A nanobody against XisI, variant by variant

The starting design was a nanobody of 121 residues, modelled against the XisI protein from Cyanobacteriota. It sat across the target's strands and neighbouring loops, reaching a helix at one side and using its framework as well as all three binding loops, the CDRs. All structures here were generated by computation, and all effects on binding were predicted from them rather than measured.

Target sequence: MQTIFDKEHDHYQIVDLGWDKHRRIYNCVMHLDIKDGKIWIQRNQTDKLLADELVAMGVPKKDIVLGLQPVYAREYTGYGVA

Starting binder: EVQLVESGGGVVQPGGSLRLSCAASGFTVSRAILYWYRQAAGIERELIASITTSGITHYVDSVKGRFTISRDNSENTMYLQMNSLRAEDTGLYYCAALYLDKDTGELGLYWGQGTLVTVSS

Co-folded model of the target and the binder:
Amino acid sequence: MQTIFDKEHDHYQIVDLGWDKHRRIYNCVMHLDIKDGKIWIQRNQTDKLLADELVAMGVPKKDIVLGLQPVYAREYTGYGVA
Amino acid sequence: EVQLVESGGGVVQPGGSLRLSCAASGFTVSRAILYWYRQAAGIERELIASITTSGITHYVDSVKGRFTISRDNSENTMYLQMNSLRAEDTGLYYCAALYLDKDTGELGLYWGQGTLVTVSS
């Protein structure tokens, strides 16, 4: 597991890296951006857990953006559009 | 143990100023994205200001030009300077910190207990 943080632009990634016998493992497990104070979930292999955790911690849904969804679908999620 | 403690709230007249403080322990403020939220009675809490680890700030339009978020790394404290206060600024003000642990990848979001600001004649 490697963390790749670009603090200057607020891009935060967790990458799973290694070998499973013959199979190369190279996978972005999580990618968050901070934009205008809002938390953008760009990738999460467990999307439901991350957004749900943030809401459970007290973040209003409108301040969480599901960036992995196309813009037109976001209005049906109950989360922020942008 | 992570802890955020707000202070500086009180009663102030319209047009007045207040400075809120958010003292942190258990983590370093320079390594977190820091937020001020406010909550008026009967309303969902509202993000009003943020400052990133690199110092990039954001403000909601209703406070832009009147409020300033800042941080003092030597005191491990965040501030909200509130000028030209209006009745609609009345509410409970919360500080928050979003921290992603570089070693474990764990996400932490921590809230203060809030400090009350009342703007009235």

Residues are numbered sequentially along each chain, without an antibody scheme. The binder's Ile33, Leu98 and Leu100 covered a strand surface made of target Phe5, Tyr12, Met30, Ile34 and Ile39. Its Leu107, Leu109 and Trp111 met the stretch from target Leu54 to Val59. CDR2 reached the loops around target Lys7 and Asp36, while the framework rested against target Pro60 and Asp63.

We begin with S50I+L109M. Binder Ser50 in CDR2 only grazed target Gly37, and Leu109 in CDR3 lay against target Met57 and Val59. The variant ranked far worse than the starting design, and could not be placed reliably on the target. A branched isoleucine may have crowded the space that serine occupied, although the two replacements were not separated.

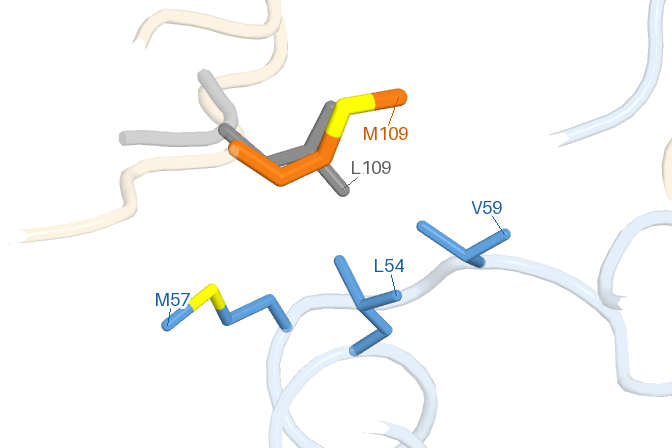
The binder's L109M is shown with the old side chain in gray, the new one in orange, and target Leu54, Met57 and Val59 in blue. The close-ups each come from a single predicted structure, whose polar contacts are dashed; some don't hold up in repeat predictions, and the text doesn't count them.

T53Y+D101M changed two peripheral binder residues: Thr53 brushed target Lys7, Asp10 and Tyr12, and Asp101 brushed target Thr3 and Phe5. It came out behind in the prediction. The new tyrosine leaned on target Lys7 and Tyr12, while the methionine hardly engaged. Binder Leu107 gained target Leu32, but Leu100 lost target Met30, so a shift in CDR3 may have outweighed the added packing.

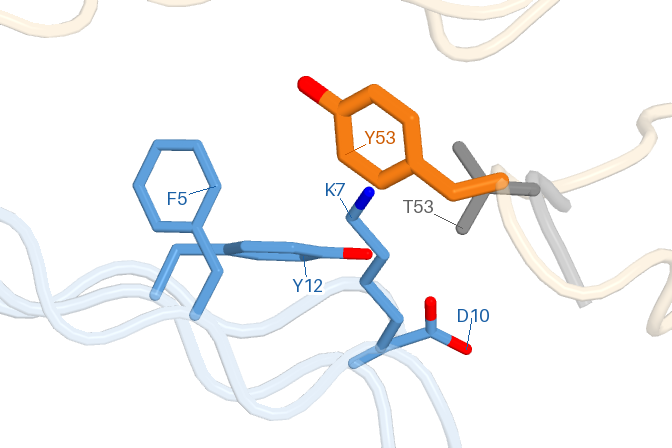
T53Y is shown beside target Phe5, Lys7, Asp10 and Tyr12.

In Y35Q+S54E, both old residues made hydrogen bonds to the target's backbone, Tyr35 of CDR1 at Gly37, which it also rested on, and Ser54 of CDR2 at Lys7. This was a much poorer predicted binder, with no dependable placement. Glutamine probably could not stand in for the ring, and glutamate may have been repelled by nearby target Glu8 and Asp10.

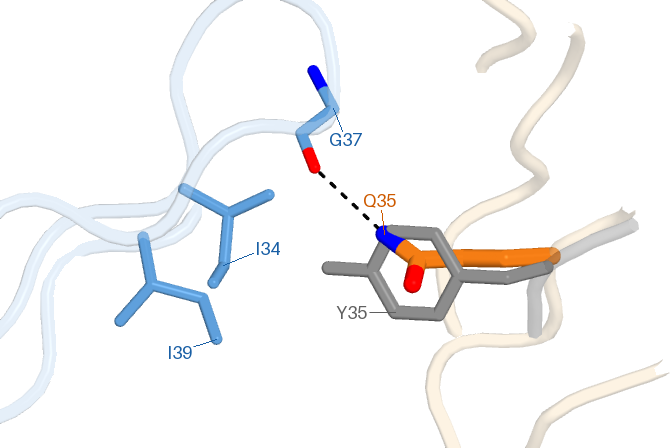
Y35Q is shown with target Ile34, Gly37 and Ile39.

S54Y+T104Q replaced that same serine, bonded to target Lys7, together with binder Thr104, which skimmed target Met1. By the score it was greatly inferior. No clear complex emerged, and one possible reason is that tyrosine holds its hydroxyl too far out to reproduce serine's short hydrogen bond.

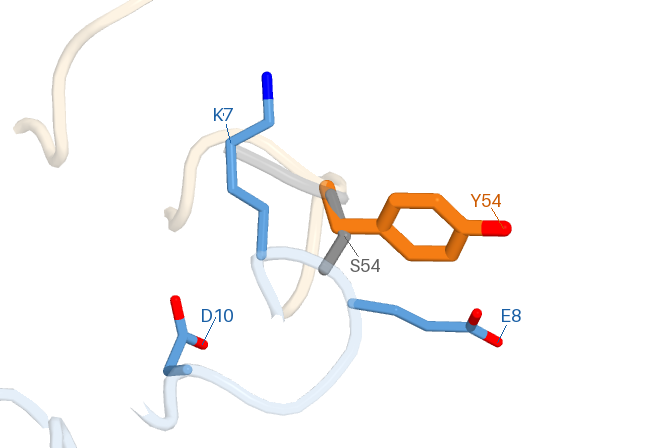
S54Y appears next to target Lys7, Glu8 and Asp10.

Next came Y35L+D103Y+L107V. Binder Tyr35 held target Gly37, Asp103 was marginally near target Met1, and Leu107 pressed against Leu54 in the target's helix. The variant fell far behind in the prediction, and its position was uncertain. Shortening two contacting side chains at once plausibly left the interface underfilled.

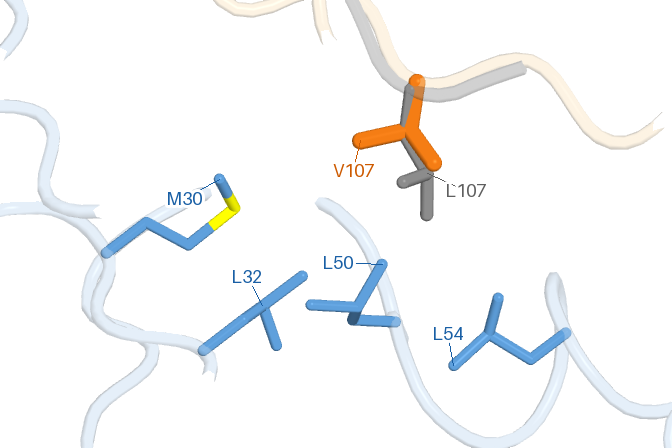
L107V is drawn with target Met30, Leu32, Leu50 and Leu54.

H58D+L100F+E106R involved binder His58, which lay on target Asp36 and bonded to its backbone, Leu100, which covered target Phe5, Tyr12 and Met30, and Glu106, which had no steady partner. It ranked much worse, leaving no trustworthy contacts to inspect. Facing one aspartate with another was a likely cost, though the larger ring at 100 could also have interfered.

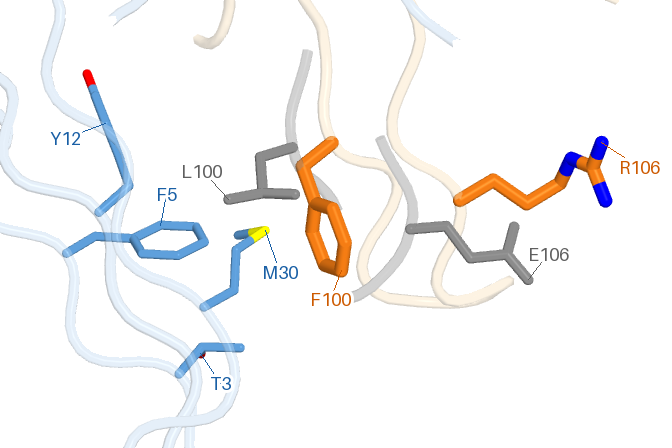
L100F+E106R is laid onto the earlier design's pose, near target Thr3, Phe5, Tyr12 and Met30.

T52Y+T53L+I56Y lay wholly within CDR2. Thr52 sat against target Asp10, Thr53 lightly touched target Lys7, Asp10 and Tyr12, and Ile56 just reached target Glu8. The result was a far poorer predicted binder that found no convincing fit. All three side chains grew, perhaps beyond the room available beside the target's loop.

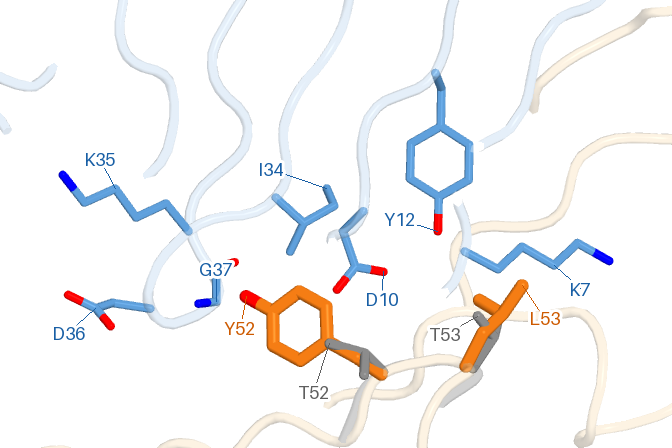
T52Y+T53L is laid onto the earlier design's pose, with target residues including Lys7, Asp10, Tyr12 and Asp36.

In I33R+H58T+K102L, binder Ile33 had rested on target Tyr12 and Ile34, and His58 on target Asp36. Lys102 had lain along target Phe5, its backbone bonded to target Thr3. The variant was far inferior by the score, and its docking was unresolved. A long, charged arginine seems a poor match for that largely nonpolar spot, but its share of the loss is unknown.

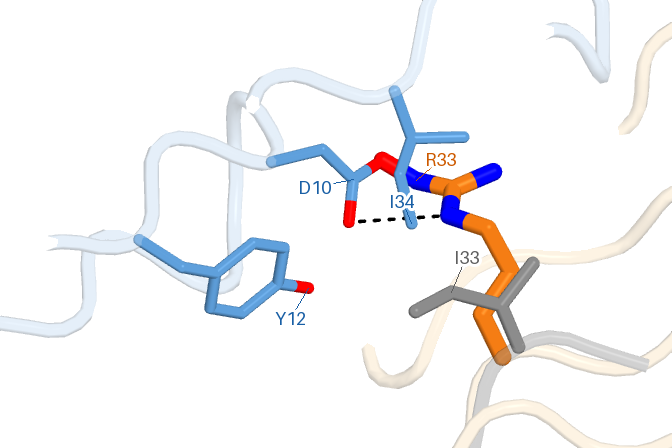
I33R is shown facing target Asp10, Tyr12 and Ile34.

S54D+L107M altered the binder serine bonded to target Lys7 and the leucine resting on target Leu54. It ranked far worse, again without a reliable complex, and the starting design remained the running best. Aspartate cannot normally donate a side-chain hydrogen bond as serine does, which may have mattered, as may methionine's greater flexibility.

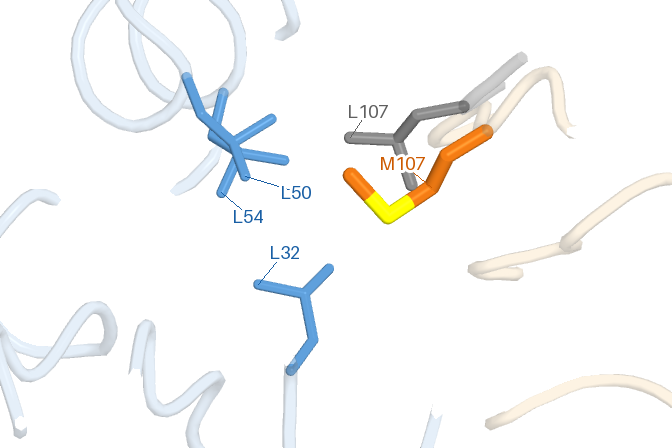
L107M appears with target Leu32, Leu50 and Leu54.

I33H+H58Y+L98F changed one residue in each CDR. Ile33 touched target Tyr12 and Ile34, His58 bonded to the backbone of target Asp36, and Leu98 touched target Ile39. This variant came out ahead in the prediction and became the running best, with all three replacements carried forward.

Binder His33 kept the isoleucine's packing and added a hydrogen bond to target Tyr12. Tyr58 stayed on target Asp36 without the bond, and Phe98 spread across target Ile34, Ile39 and Leu54. Fuller coverage of this hydrophobic patch plausibly paid for losses elsewhere: binder Tyr35's bond to target Gly37, Glu44's contact with target Pro60 and Leu100's with target Met30. No single replacement can take the credit.

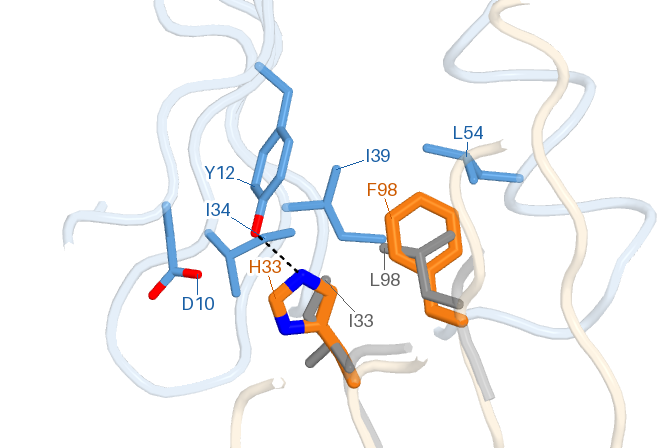
I33H+L98F is shown among target Asp10, Tyr12, Ile34, Ile39 and Leu54.

Y58H+F98L+L109D reverted binder Tyr58, on target Asp36, and Phe98, on the hydrophobic patch, while also replacing Leu109, on target Met57 and Val59. Against the new running best it was a much poorer predicted binder, with no settled orientation. Putting a carboxylate against two nonpolar side chains was probably costly, on top of giving up the phenylalanine's reach.

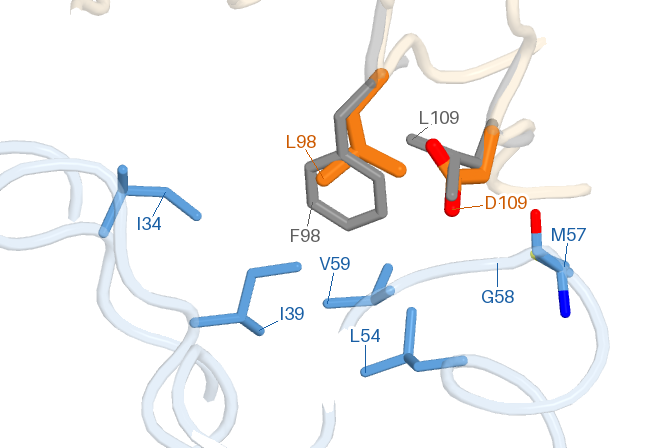
F98L+L109D is laid onto the earlier design's pose, with target residues including Ile34, Ile39, Met57 and Val59.

Y58H+K102L paired the same reversion beside target Asp36 with a replacement of binder Lys102, the partner of target Thr3 and Phe5. It ranked far worse. His58 still met target Asp36, and Leu102 lay on target Phe5 and Lys7, but the backbone bond to target Thr3 was gone. Binder His33 also lost its packing on target Tyr12, while Leu109 gained target Gly58. A loosened anchor at the tip of CDR3 is one reasonable reading.

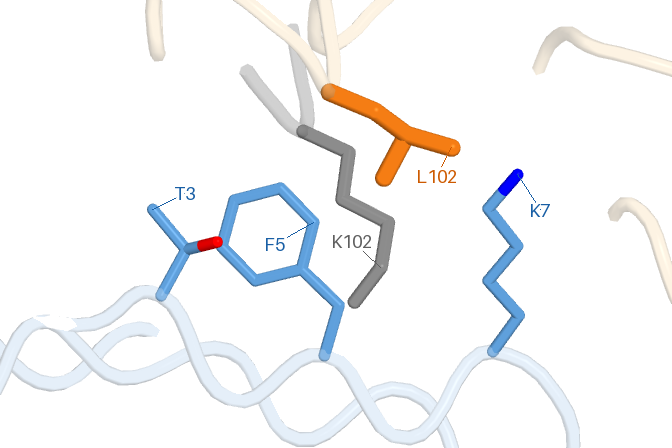
K102L is drawn beside target Thr3, Phe5 and Lys7.

D101W+G105T concerned two CDR3 residues with only faint contacts, Asp101 with target Thr3 and Phe5, and Gly105 with target Thr3 and Ile14. The prediction put it far behind. Neither new side chain gained a firm contact, and binder Lys102 lost its hold on both target Thr3 and Phe5. Aspartate and glycine often support turns, so the replacements may have distorted the loop.

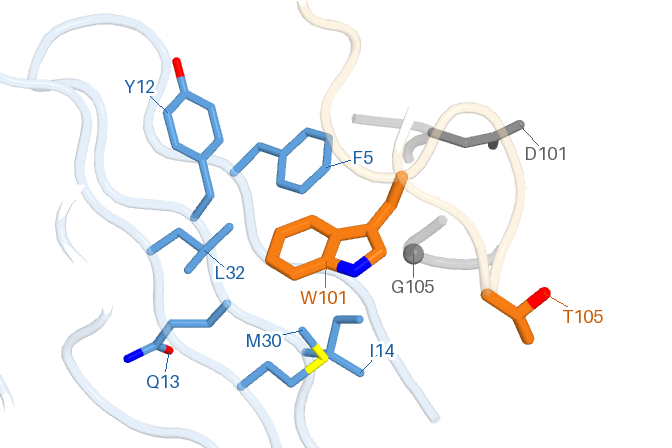
D101W+G105T is shown with the old binder laid onto the new pose, near target residues including Phe5, Tyr12 and Ile14.

S54I+G105N replaced that glycine, near target Thr3 and Ile14, and the serine bonded to target Lys7. It proved greatly inferior by the score. Binder Ile54 now touched target Glu8 and Asn105 touched target Ile14, but the hydrogen bonds to target Lys7 and Thr3 disappeared. Binder Thr52 also eased off target Asp10, and Phe98 off target Leu54. The new contacts apparently came at the expense of the wider fit.

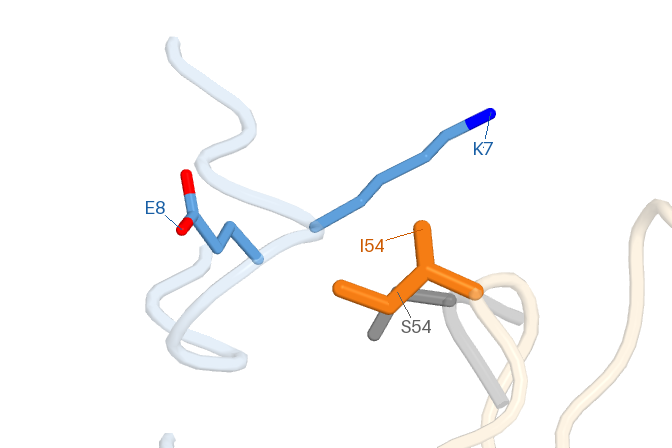
S54I appears beside target Lys7 and Glu8.

In Y35F+L100T+K102Y, binder Tyr35 had been resting on target Gly37, Leu100 on target Phe5 and Tyr12, and Lys102 on target Phe5 with its backbone bond to target Thr3. The variant ranked better, and all three replacements entered the running best.

Binder Phe35 covered target Ile34 as well as Gly37. Thr100 kept the leucine's partners and added packing and a hydrogen bond with target Lys7. Tyr102 retained the lysine's contacts, packed against target Thr3 and bonded to that residue's backbone. Meanwhile binder His33 switched from target Tyr12 to Asp10, Glu44 regained target Pro60, and Tyr37 lost its bond to target Asp63. The hydroxyl at 35 had already lost its bond and was probably dispensable, while the other replacements may have suited a surface mixing aromatic and polar groups.

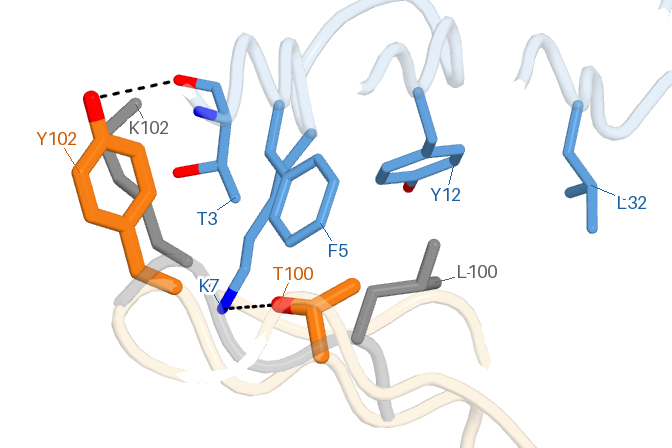
L100T+K102Y is shown with target Thr3, Phe5, Lys7, Tyr12 and Leu32.

R31F+D101L+G108S changed binder residues at the margins: Arg31 grazed target Lys7, Asp101 target Phe5, and Gly108 target Leu54 and Met57. It made a far poorer predicted binder. None of the new side chains engaged firmly. Binder Leu107 gained target Tyr12 and Met30, and Thr100 stopped packing against target Lys7. These modest changes do not explain so large a drop.

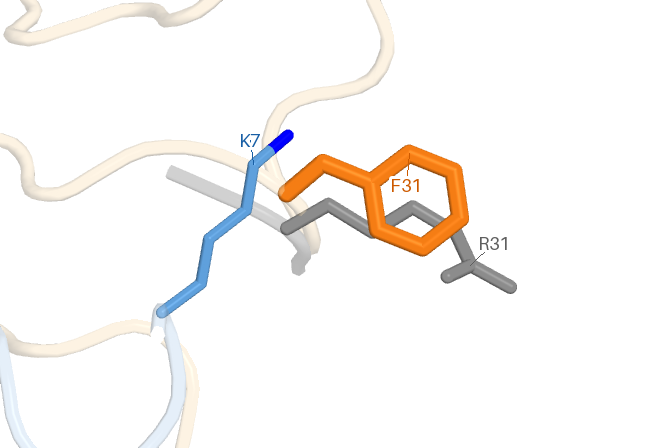
R31F is drawn next to target Lys7.

F98M+L107W acted on the hydrophobic centre, where binder Phe98 by now lay on target Tyr12, Leu32 and Ile34, and Leu107 on target Phe5. It came out far behind, and the prediction offered no credible arrangement. Removing one ring and inserting a larger one elsewhere may have spoiled the match in shape, even though both replacements were hydrophobic.

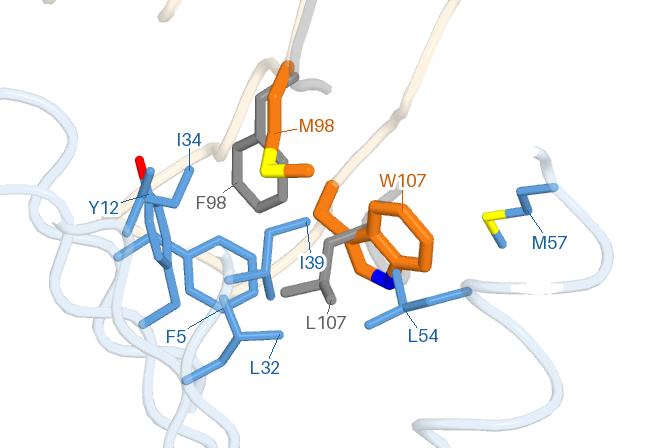
F98M+L107W is laid onto the earlier design's pose, with target residues including Phe5, Tyr12, Leu32 and Ile34.

T52S+L109M replaced binder Thr52, now only brushing target Asp10, and Leu109, which sat on target Val59. Superior by the score, it became the running best with both replacements kept. Each new residue had the same partner as before, while binder Phe98 regained target Ile39 and Thr100 lost its packing on target Lys7. The contacts give no clear reason for the gain. L109M had also been in the first variant, which suggests that the loss there came from S50I or from the different surrounding sequence.

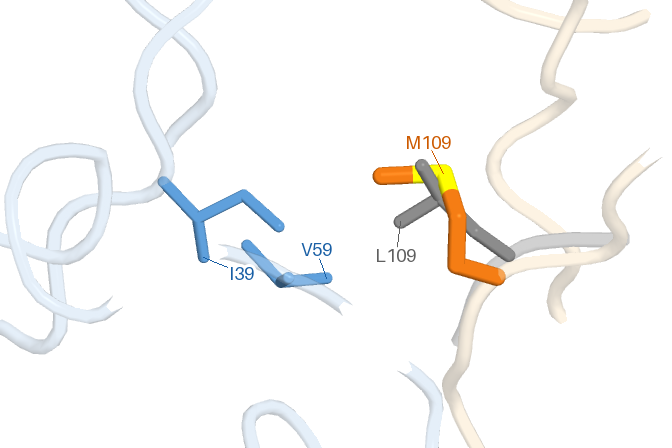
L109M is shown with target Ile39 and Val59.

F35L+D101Q changed binder Phe35, which covered target Ile34 and Gly37, and Asp101, at the fringe of target Phe5. It ranked much worse. Leu35 kept target Gly37 but no longer reached Ile34, and Gln101 stayed peripheral. Either the missing ring or an altered CDR3 turn could have been responsible, and both readings agree with the earlier variants at these positions.

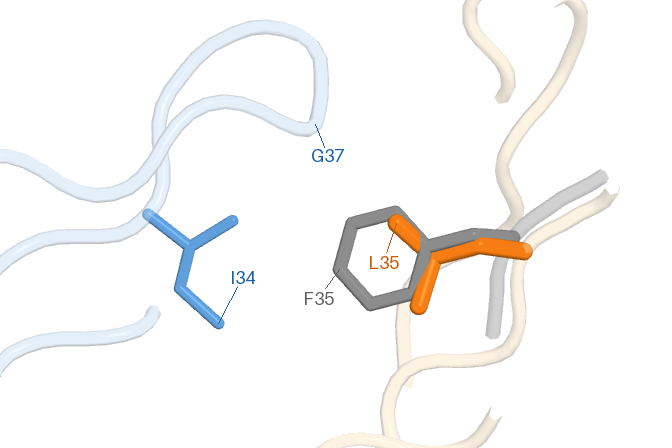
F35L appears beside target Ile34 and Gly37.

The overall best design therefore carried I33H+Y35F+T52S+H58Y+L98F+L100T+K102Y+L109M. It ranked far better than the start, and its interface was predicted with confidence.

Final binder: EVQLVESGGGVVQPGGSLRLSCAASGFTVSRAHLFWYRQAAGIERELIASISTSGITYYVDSVKGRFTISRDNSENTMYLQMNSLRAEDTGLYYCAAFYTDYDTGELGMYWGQGTLVTVSS

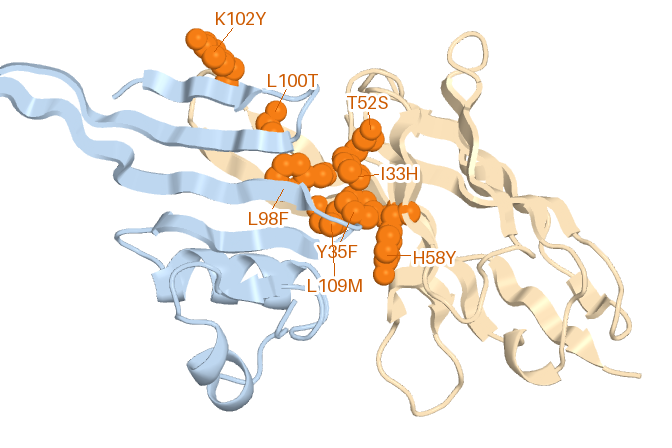
The whole final complex is shown with the target in pale blue, the binder in pale orange, and side chains that differ from the start as orange spheres.

What, then, did the predictions favor against this target? At the centre they favored closely fitted hydrophobic side chains: binder Phe98 over target Tyr12, Leu32, Ile34 and Ile39, an aromatic ring at 35 over target Ile34 and Gly37, and Leu107 against target Phe5, Met30 and Leu32. Binder Met109 and Trp111 continued that surface to target Val59, with the tryptophan bonded to the backbone of target Met57, while framework Tyr37, Glu44 and Arg45 gathered around target Pro60.

Around that centre they favored uncharged residues able to pack and form hydrogen bonds: binder His33 at target Asp10, Thr53 and Thr100 at target Lys7, and Tyr102 with its backbone bonded to target Thr3, along with Tyr58 resting on target Asp36. Because replacements always came in groups, the support is for these combinations more than for any one residue.

The predictions disfavored variants that put a charge at binder position 33, 58 or 109, removed the ring at 35 or 98, or enlarged the small residues of CDR2. Every variant that replaced binder Ser54, Asp101, Gly105 or Leu107 also lost ground. Asp101 and Gly105 scarcely touched the target, so the predictions favor leaving such likely loop-shaping residues alone, even when they look free to change.